# Reading a nanobody interface with a TusA-related sulfurtransferase

The target is a TusA-related sulfurtransferase from Planctomycetia.

Target sequence: MKVHSLNCQGMNCPMPIVELTKAARTLSEGDQIEVTATDMAFKPDVEAWARRMGHQITSYESDGEVQKAVISLGPPK

Starting nanobody, numbered sequentially along the chain: QLQLVESGGGLVQAGGSMRLSCAASRNVDHYFVGWHRQAPGKQRELVAKIYRDKPEYADSVKGRFTISRDNTKNTVYLQMNSLKVEDTAVYYCAALDTYTLETYWGQGTQVTVSS

Structure prediction before any mutation:
């Protein structure tokens, strides 16, 4: 199991999701991505993305400025 | 499978205006939707794109073209004002799925600007 860190702070939507897709392509089922982002749309976008792609968000935290999500990659579609 | 259908092209005099439409077969909320054009003998180039309500434009069309969307009709528009002969091209609608990074293309619509 690999944990890949992805820093998307300062990116406007949808760029954090584009970066998540790119990262997921280099990883395998059961690997994790830890992503940070600052765009207000990130939470609803990453939730919709995970549902669509078959991934699971295992944690989400926000300090009001920086959001951090941990995504566990599901099986290939 | 996303399908895109362009309409609204035709012949227009230089200085005139024209509005292109791109109708999508389903909701495109999480897509970049945009317009590309290809003039004879040239490579296809991006003209404008929109993600939700955030447009971006090529420098050559800024201030003259406006991209917009109507989510209730799954349609993206390109309003082209102050048209120049150099704007003559086949205009293609394209949609990039931001979740899969797959791109879908329409068939194209001809825009001809005469002097």
């Amino acid at each position: 199991m690999k944990v890949h860190s992805l820093n998307c702070q300062g990116m406007n939507c949808p760029m954090p999701i584009v970066e998540l897709t790119k990262a997921a392509r280099t990883l395998s089922e059961g690997d994790q991505i830890e992503v940070t982002a600052t765009d207000m749309a990130f939470k609803p976008d990453v939730e919709a993305w995970a549902r669509r792609m078959g991934h699971q968000i295992t944690s989400y935290e926000s300090d009001g400025e920086v959001q951090k999500a941990v995504i566990s990659l599901g099986p290939p579609k | 499978q996303l399908q895109l259908v362009e309409s609204g092209g035709g012949l227009v005099q230089a200085g005139g205006s024209m509005r292109l439409s791109c109708a999508a077969s389903r909701n495109v909320d999480h897509y970049f939707v945009g317009w590309h054009r290809q003039a004879p003998g040239k490579q296809r180039e991006l003209v404008a794109k929109i993600y939700r309500d955030k447009p971006e434009y090529a420098d050559s069309v800024k201030g003259r073209f406006t991209i917009s969307r109507d989510n209730t009709k799954n349609t993206v528009y390109l309003q082209m004002n102050s048209l120049k002969v150099e704007d003559t091209a086949v205009y293609y609608c394209a949609a990039l799925d931001t979740y899969t990074l797959e791109t879908y293309w329409g068939q194209g619509t001809q825009v001809t600007v005469s002097s």

All structures and outcomes here are computed predictions, not experimental measurements.

## CDR3 and its CDR1 neighbour

Problem: What does Thr100→Leu do in the binder's CDR3 loop?

Solution: The candidate scores below the starting sequence. Thr100 rests against target Met53, and its backbone hydrogen-bonds to target Arg25. Leucine might seem a natural partner for methionine, but no reliable binding pose emerges to explain the loss.

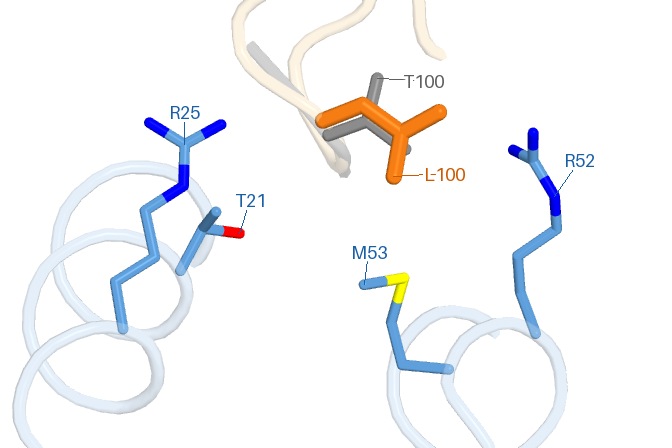
Thr100→Leu, with the old side chain gray, the new one orange, and target Thr21, Arg25, Arg52 and Met53 blue. In every panel, a dashed line is a polar contact in that particular model; the text follows the consensus of the predictions, so the two can differ.

Problem: How does the CDR1 substitution Phe32→His fare?

Solution: Predicted affinity falls. Phe32 lies against target Pro14, a familiar pairing of aromatic ring and proline. Histidine's placement is uncertain, but its smaller, more polar ring may suit that surface less well.

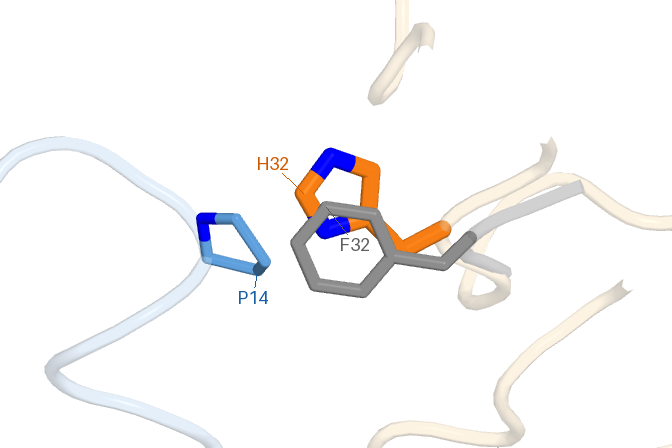
Phe32→His beside target Pro14.

Problem: What follows from Leu101→Tyr in CDR3?

Solution: Predicted affinity falls sharply. Leu101 nestles among Val18, Thr21, Lys22 and Arg25 on a target helix. The candidate has no dependable pose, though a long, rigid ring may fit poorly here.

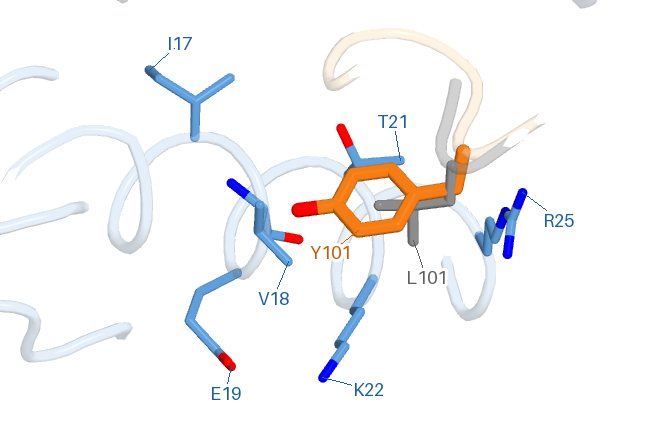
Leu101→Tyr laid onto the parent's pose, near target Val18, Thr21, Lys22 and Arg25.

Problem: Does Asp97→Thr, which removes a CDR3 charge, help or hurt?

Solution: It scores below the parent sequence. Asp97 forms a salt bridge with target Arg52, which neutral threonine cannot do. The new complex is uncertain, so the lost charge need not be the cause.

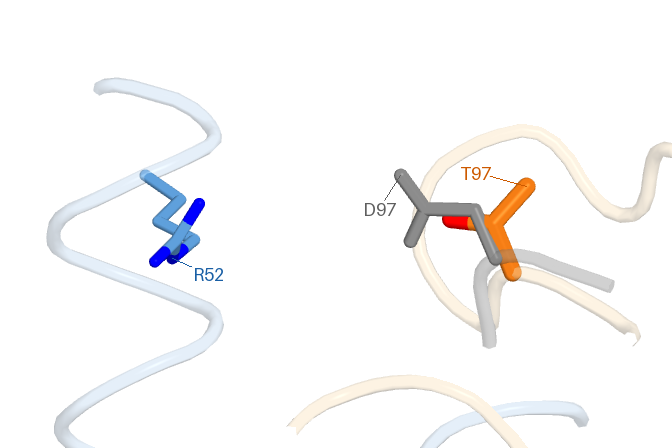
Asp97→Thr beside target Arg52.

Problem: How does the binder respond to Leu101→Trp?

Solution: This candidate scores far below the parent sequence. No trustworthy pose results. Like tyrosine, tryptophan is plausibly too bulky for leucine's place between target Val18 and Arg25.

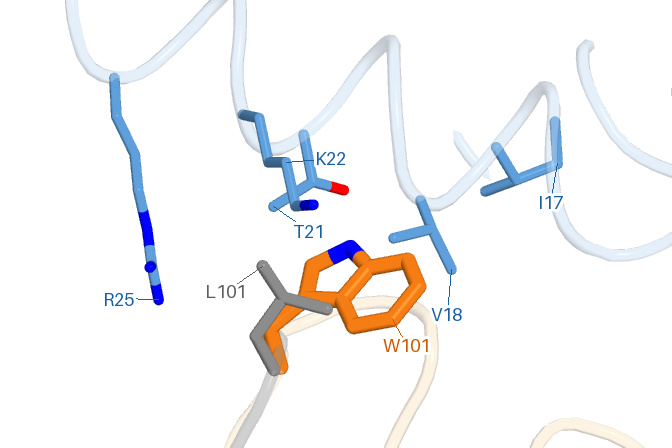
Leu101→Trp laid onto the parent's pose, near target Val18, Thr21, Lys22 and Arg25.

## Across the three loops

Problem: What happens with His30→Gln/Tyr51→Trp/Asp97→Lys, one substitution in each CDR?

Solution: Predicted affinity falls. In the parent sequence, His30 hydrogen-bonds to target Arg52, Asp97 pairs with that same arginine, and Tyr51 covers target Cys13 and Pro14. Lysine could repel the arginine, but the pose is unresolved and no single substitution can be blamed.

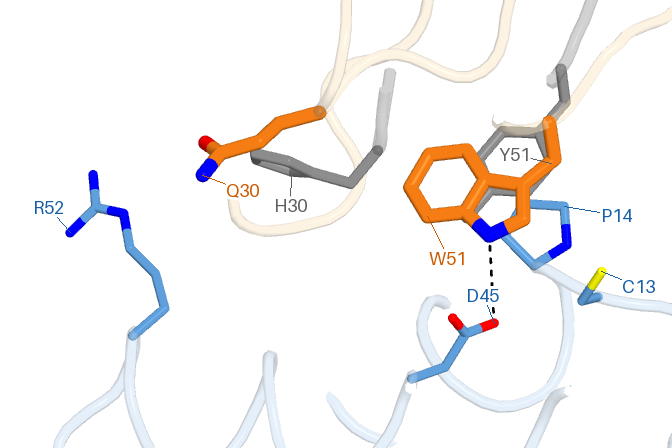
Tyr51→Trp/His30→Gln with target Cys13, Pro14, Asp45 and Arg52.

Problem: What about a smaller side chain, Leu101→Thr?

Solution: It scores below the parent sequence. Its contacts cannot be assigned, but short, polar threonine probably covers less of target Val18 and the hydrocarbon stems of Lys22 and Arg25. Together with the aromatic candidates, this suggests a site sensitive to size and shape.

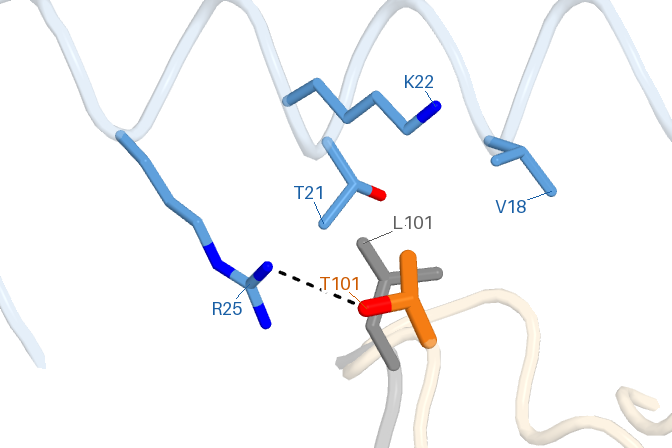
Leu101→Thr among target Val18, Thr21, Lys22 and Arg25.

Problem: Does removing a hydroxyl from CDR2 with Tyr51→Phe matter?

Solution: Predicted affinity rises, and this candidate becomes the parent sequence. Either ring sits against target loop residues Cys13 and Pro14. The unchanged contacts do not explain the gain, although this nonpolar patch may prefer a ring with no hydroxyl to satisfy.

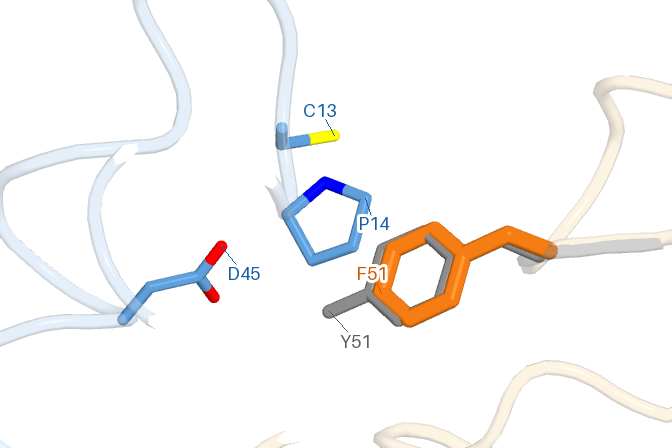
Tyr51→Phe with target Cys13, Pro14 and Asp45.

Problem: Where does Phe32→Ile/Asp97→Tyr/Tyr99→Gln land?

Solution: It scores far below the new parent sequence. The substitutions replace the ring on target Pro14, the charged partner of target Arg52, and CDR3's Tyr99, which lies among target Ile17, Ala48, Trp49 and Arg52. No credible pose is found, and the three effects cannot be separated here.

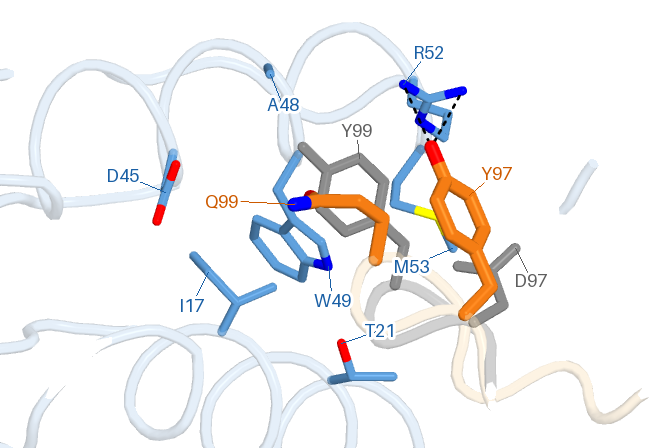
Tyr99→Gln/Asp97→Tyr near target Ile17, Ala48, Trp49 and Arg52.

Problem: What does Tyr99→Thr do alone?

Solution: Predicted affinity falls steeply. Tyr99 hydrogen-bonds through its backbone to target Thr21 and fills the space between target Ile17 and Trp49. Threonine cannot be placed reliably, but is probably too small for this largely hydrophobic pocket.

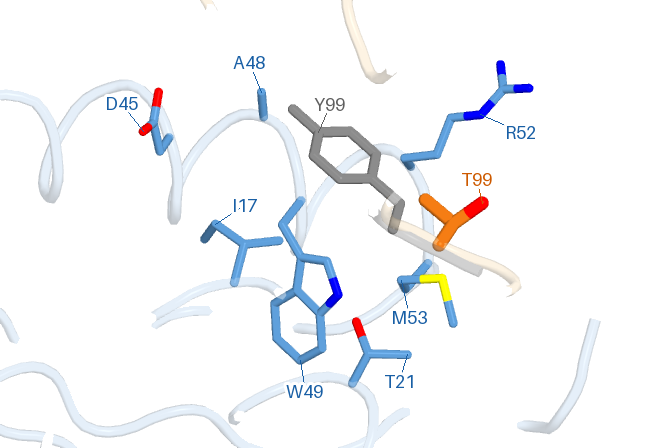
Tyr99→Thr near target Ile17, Thr21, Ala48, Trp49 and Arg52.

Problem: How does His30→Phe/Thr98→Ile/Tyr99→Phe compare?

Solution: It scores above the parent sequence, and all three substitutions carry forward. Binder position 30 trades its hydrogen bond to target Arg52 for contact with Ala48. Position 98 keeps target Pro14 and shifts from Val18 to Ile17, while Phe99 retains tyrosine's contacts. A more hydrophobic face seems to suit the target, though no substitution earns individual credit.

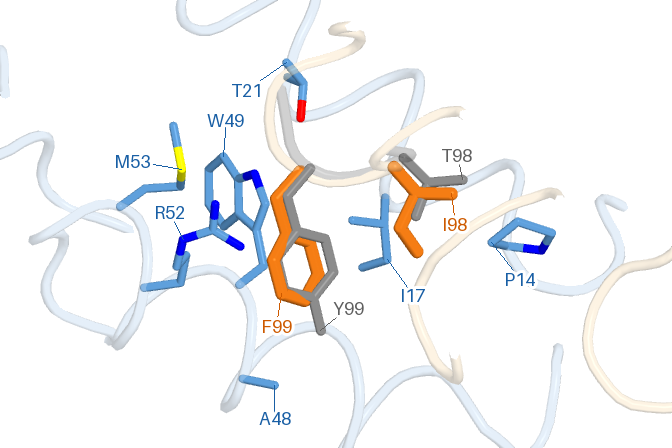
Tyr99→Phe/Thr98→Ile near target Pro14, Ile17, Ala48, Trp49 and Arg52.

## Around target Pro14 and Ala48

Problem: What is the effect of Phe51→Val in CDR2?

Solution: Predicted affinity falls. Valine reaches target Pro14 but loses Cys13. Elsewhere, binder Arg52 gains contact with Pro14, and target Val18 meets binder Phe32 and Ile98 instead of Leu101. Being nonpolar is apparently not enough at position 51 without the ring's reach.

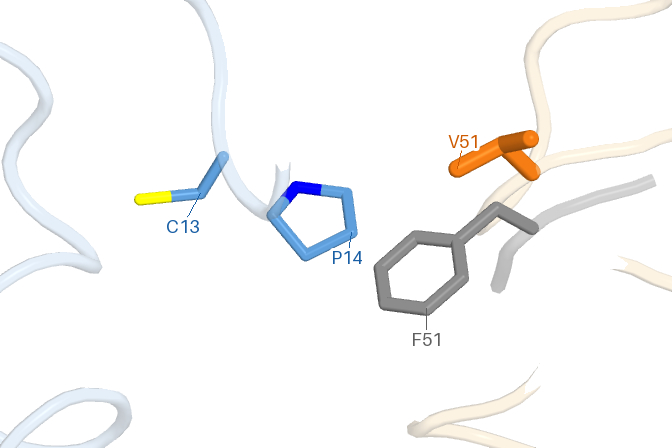
Phe51→Val beside target Cys13 and Pro14.

Problem: What comes of trimming one carbon with Ile98→Val?

Solution: Predicted affinity is about level, and the parent sequence keeps Ile98. Valine holds target Pro14, exchanges Ile17 for Val18, and adds a backbone hydrogen bond to Thr21. These changes may roughly cancel.

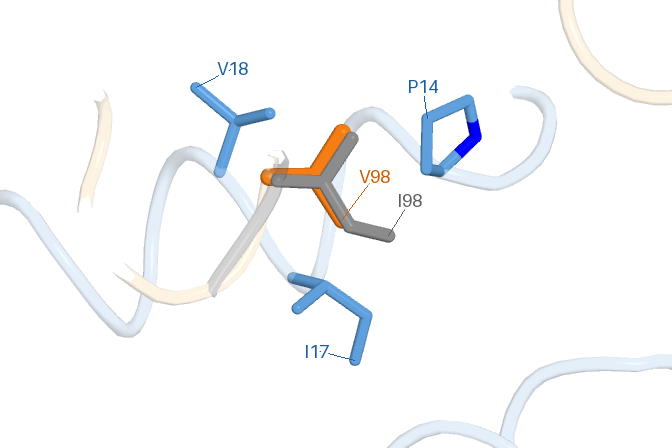
Ile98→Val with target Pro14, Ile17 and Val18.

Problem: How does a charge in CDR1, Phe30→Arg, affect the design?

Solution: The candidate scores below the parent sequence. Phenylalanine sits against target Ala48, whereas arginine only grazes it. Alanine's methyl group likely makes a better partner for a nonpolar ring than for a flexible, charged chain.

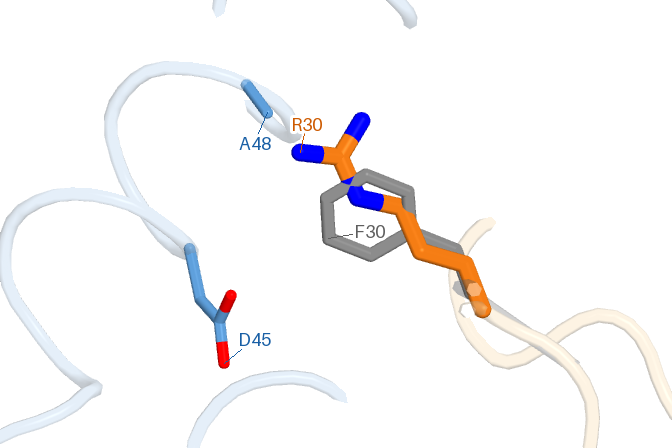
Phe30→Arg near target Asp45 and Ala48.

## The target's helical face

Problem: What results from Phe30→Asn/Asp97→Thr/Leu101→Ile?

Solution: Predicted affinity falls a long way. The original residues engage target Ala48, Arg52 and the helix around Lys22, respectively, and their replacements cannot be positioned with confidence. Asp97→Thr is unfavorable alone in the starting sequence, but its share of this loss is unknown.

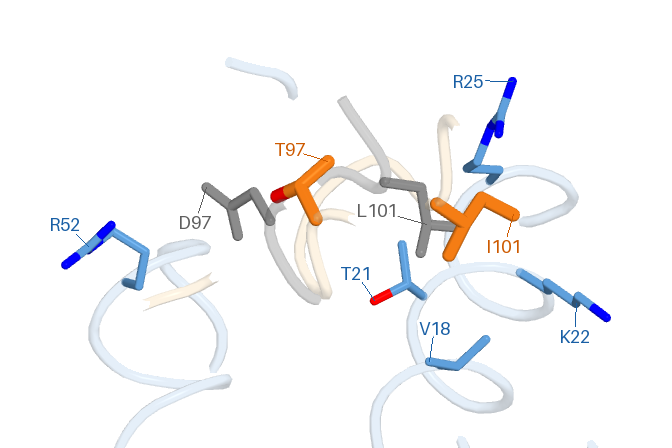
Leu101→Ile/Asp97→Thr with target Val18, Thr21, Lys22, Arg25 and Arg52.

Problem: How does swapping a ring for a branched chain, Phe99→Val, turn out?

Solution: It scores far below the parent sequence. Valine keeps the backbone hydrogen bond to target Thr21, still meets Trp49 and Arg52, and picks up target Met53 as binder Thr100 loses it. However, it no longer reaches target Ile17 or Ala48, suggesting an underfilled pocket.

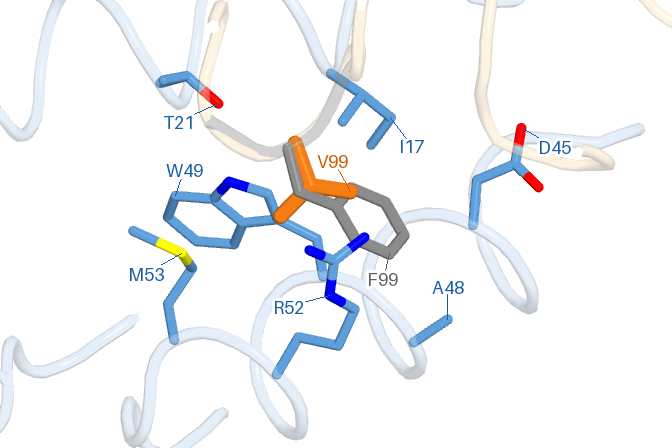
Phe99→Val among target Ile17, Thr21, Ala48, Trp49, Arg52 and Met53.

Problem: And what of Phe99→Ala?

Solution: Again predicted affinity falls sharply. Alanine touches only target Arg52. Binder Thr100 loses its hydrogen bond to target Arg25, and Leu101 parts from target Val18. Binder Ile98 gains Val18 and a backbone hydrogen bond to target Thr21, apparently too little to replace the ring.

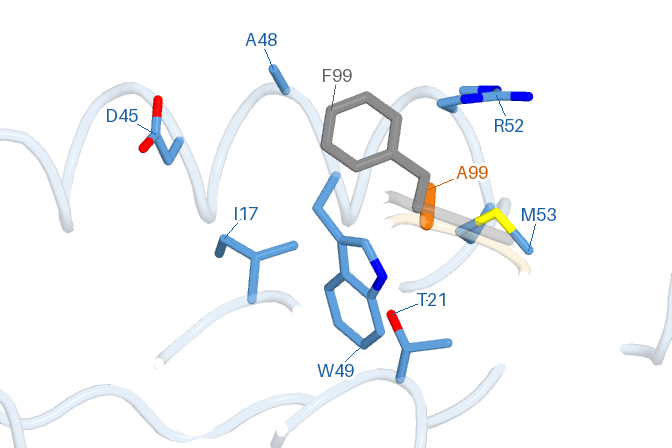
Phe99→Ala among target Ile17, Thr21, Ala48, Trp49 and Arg52.

Problem: What do the binder substitutions Arg52→Val/Phe99→Tyr/Leu101→Phe do together?

Solution: The candidate scores far below the parent sequence. Binder Arg52, in CDR2, forms a salt bridge with target Asp45 that valine cannot make. Position 99 regains its hydroxyl, and position 101 receives a ring, as in two earlier low-scoring candidates. With the pose in doubt, any of these may contribute.

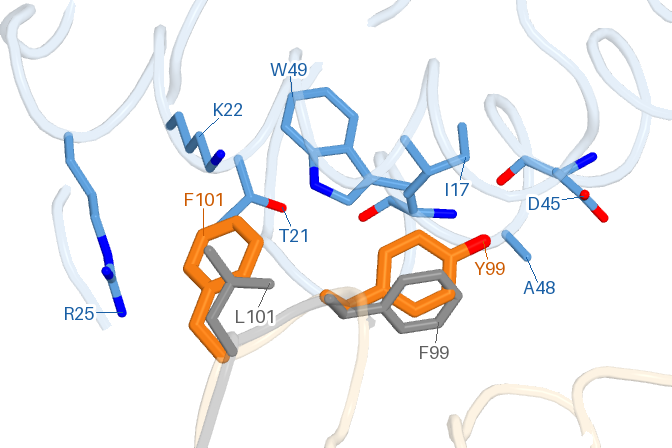
Phe99→Tyr/Leu101→Phe laid onto the parent's pose, near target Ile17, Thr21, Lys22, Arg25 and Trp49.

Problem: How does Asp97→Tyr fare by itself?

Solution: Predicted affinity rises, and the substitution is kept. Tyrosine gives up the salt bridge and merely brushes target Arg52. Meanwhile binder Ile98 gains target Val18, Phe99 gains target Met53, and the backbone hydrogen bond to target Thr21 passes from Phe99 to Ile98. The benefit may therefore be indirect, through a resettled CDR3. The same substitution appears in an earlier low-scoring trio, so a combination is a poor guide to its individual members.

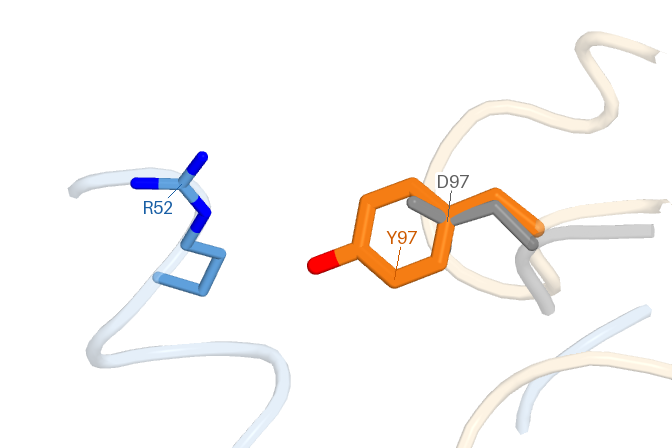
Asp97→Tyr beside target Arg52.

## The whole interface

The best design overall carries His30→Phe/Tyr51→Phe/Asp97→Tyr/Thr98→Ile/Tyr99→Phe. It scores far above the start, and its interface is confidently predicted.

Final sequence: QLQLVESGGGLVQAGGSMRLSCAASRNVDFYFVGWHRQAPGKQRELVAKIFRDKPEYADSVKGRFTISRDNTKNTVYLQMNSLKVEDTAVYYCAALYIFTLETYWGQGTQVTVSS

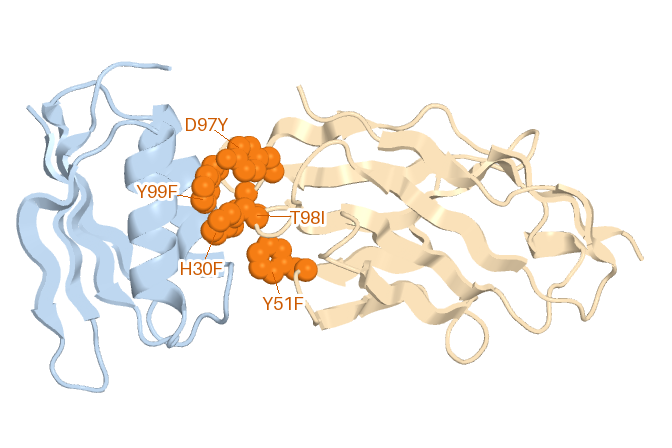
The final complex, with the target pale blue, the binder pale orange, and side chains that differ from the start as orange spheres.

The predictions favor a largely hydrophobic binder face centred on CDR3. Position 99 calls for an aromatic ring among target Ile17, Ala48, Trp49, Arg52 and Met53. Isoleucine and valine serve about equally at 98, threonine is preferred to leucine at 100, and leucine is the best residue tried at 101, against target Thr21, Lys22 and Arg25. At 97, tyrosine scores above aspartate, so that salt bridge appears dispensable.

Around this core, the predictions favor phenylalanine at binder positions 32 and 51, over target Pro14, and at 30, against target Ala48. Binder Arg52 keeps its salt bridge to target Asp45, though its value is never tested alone.

The largest predicted losses from single substitutions come from small side chains at binder position 99 and bulky rings at 101. The predictions also argue against arginine at 30, histidine at 32, valine at 51, and threonine at 97 or 101.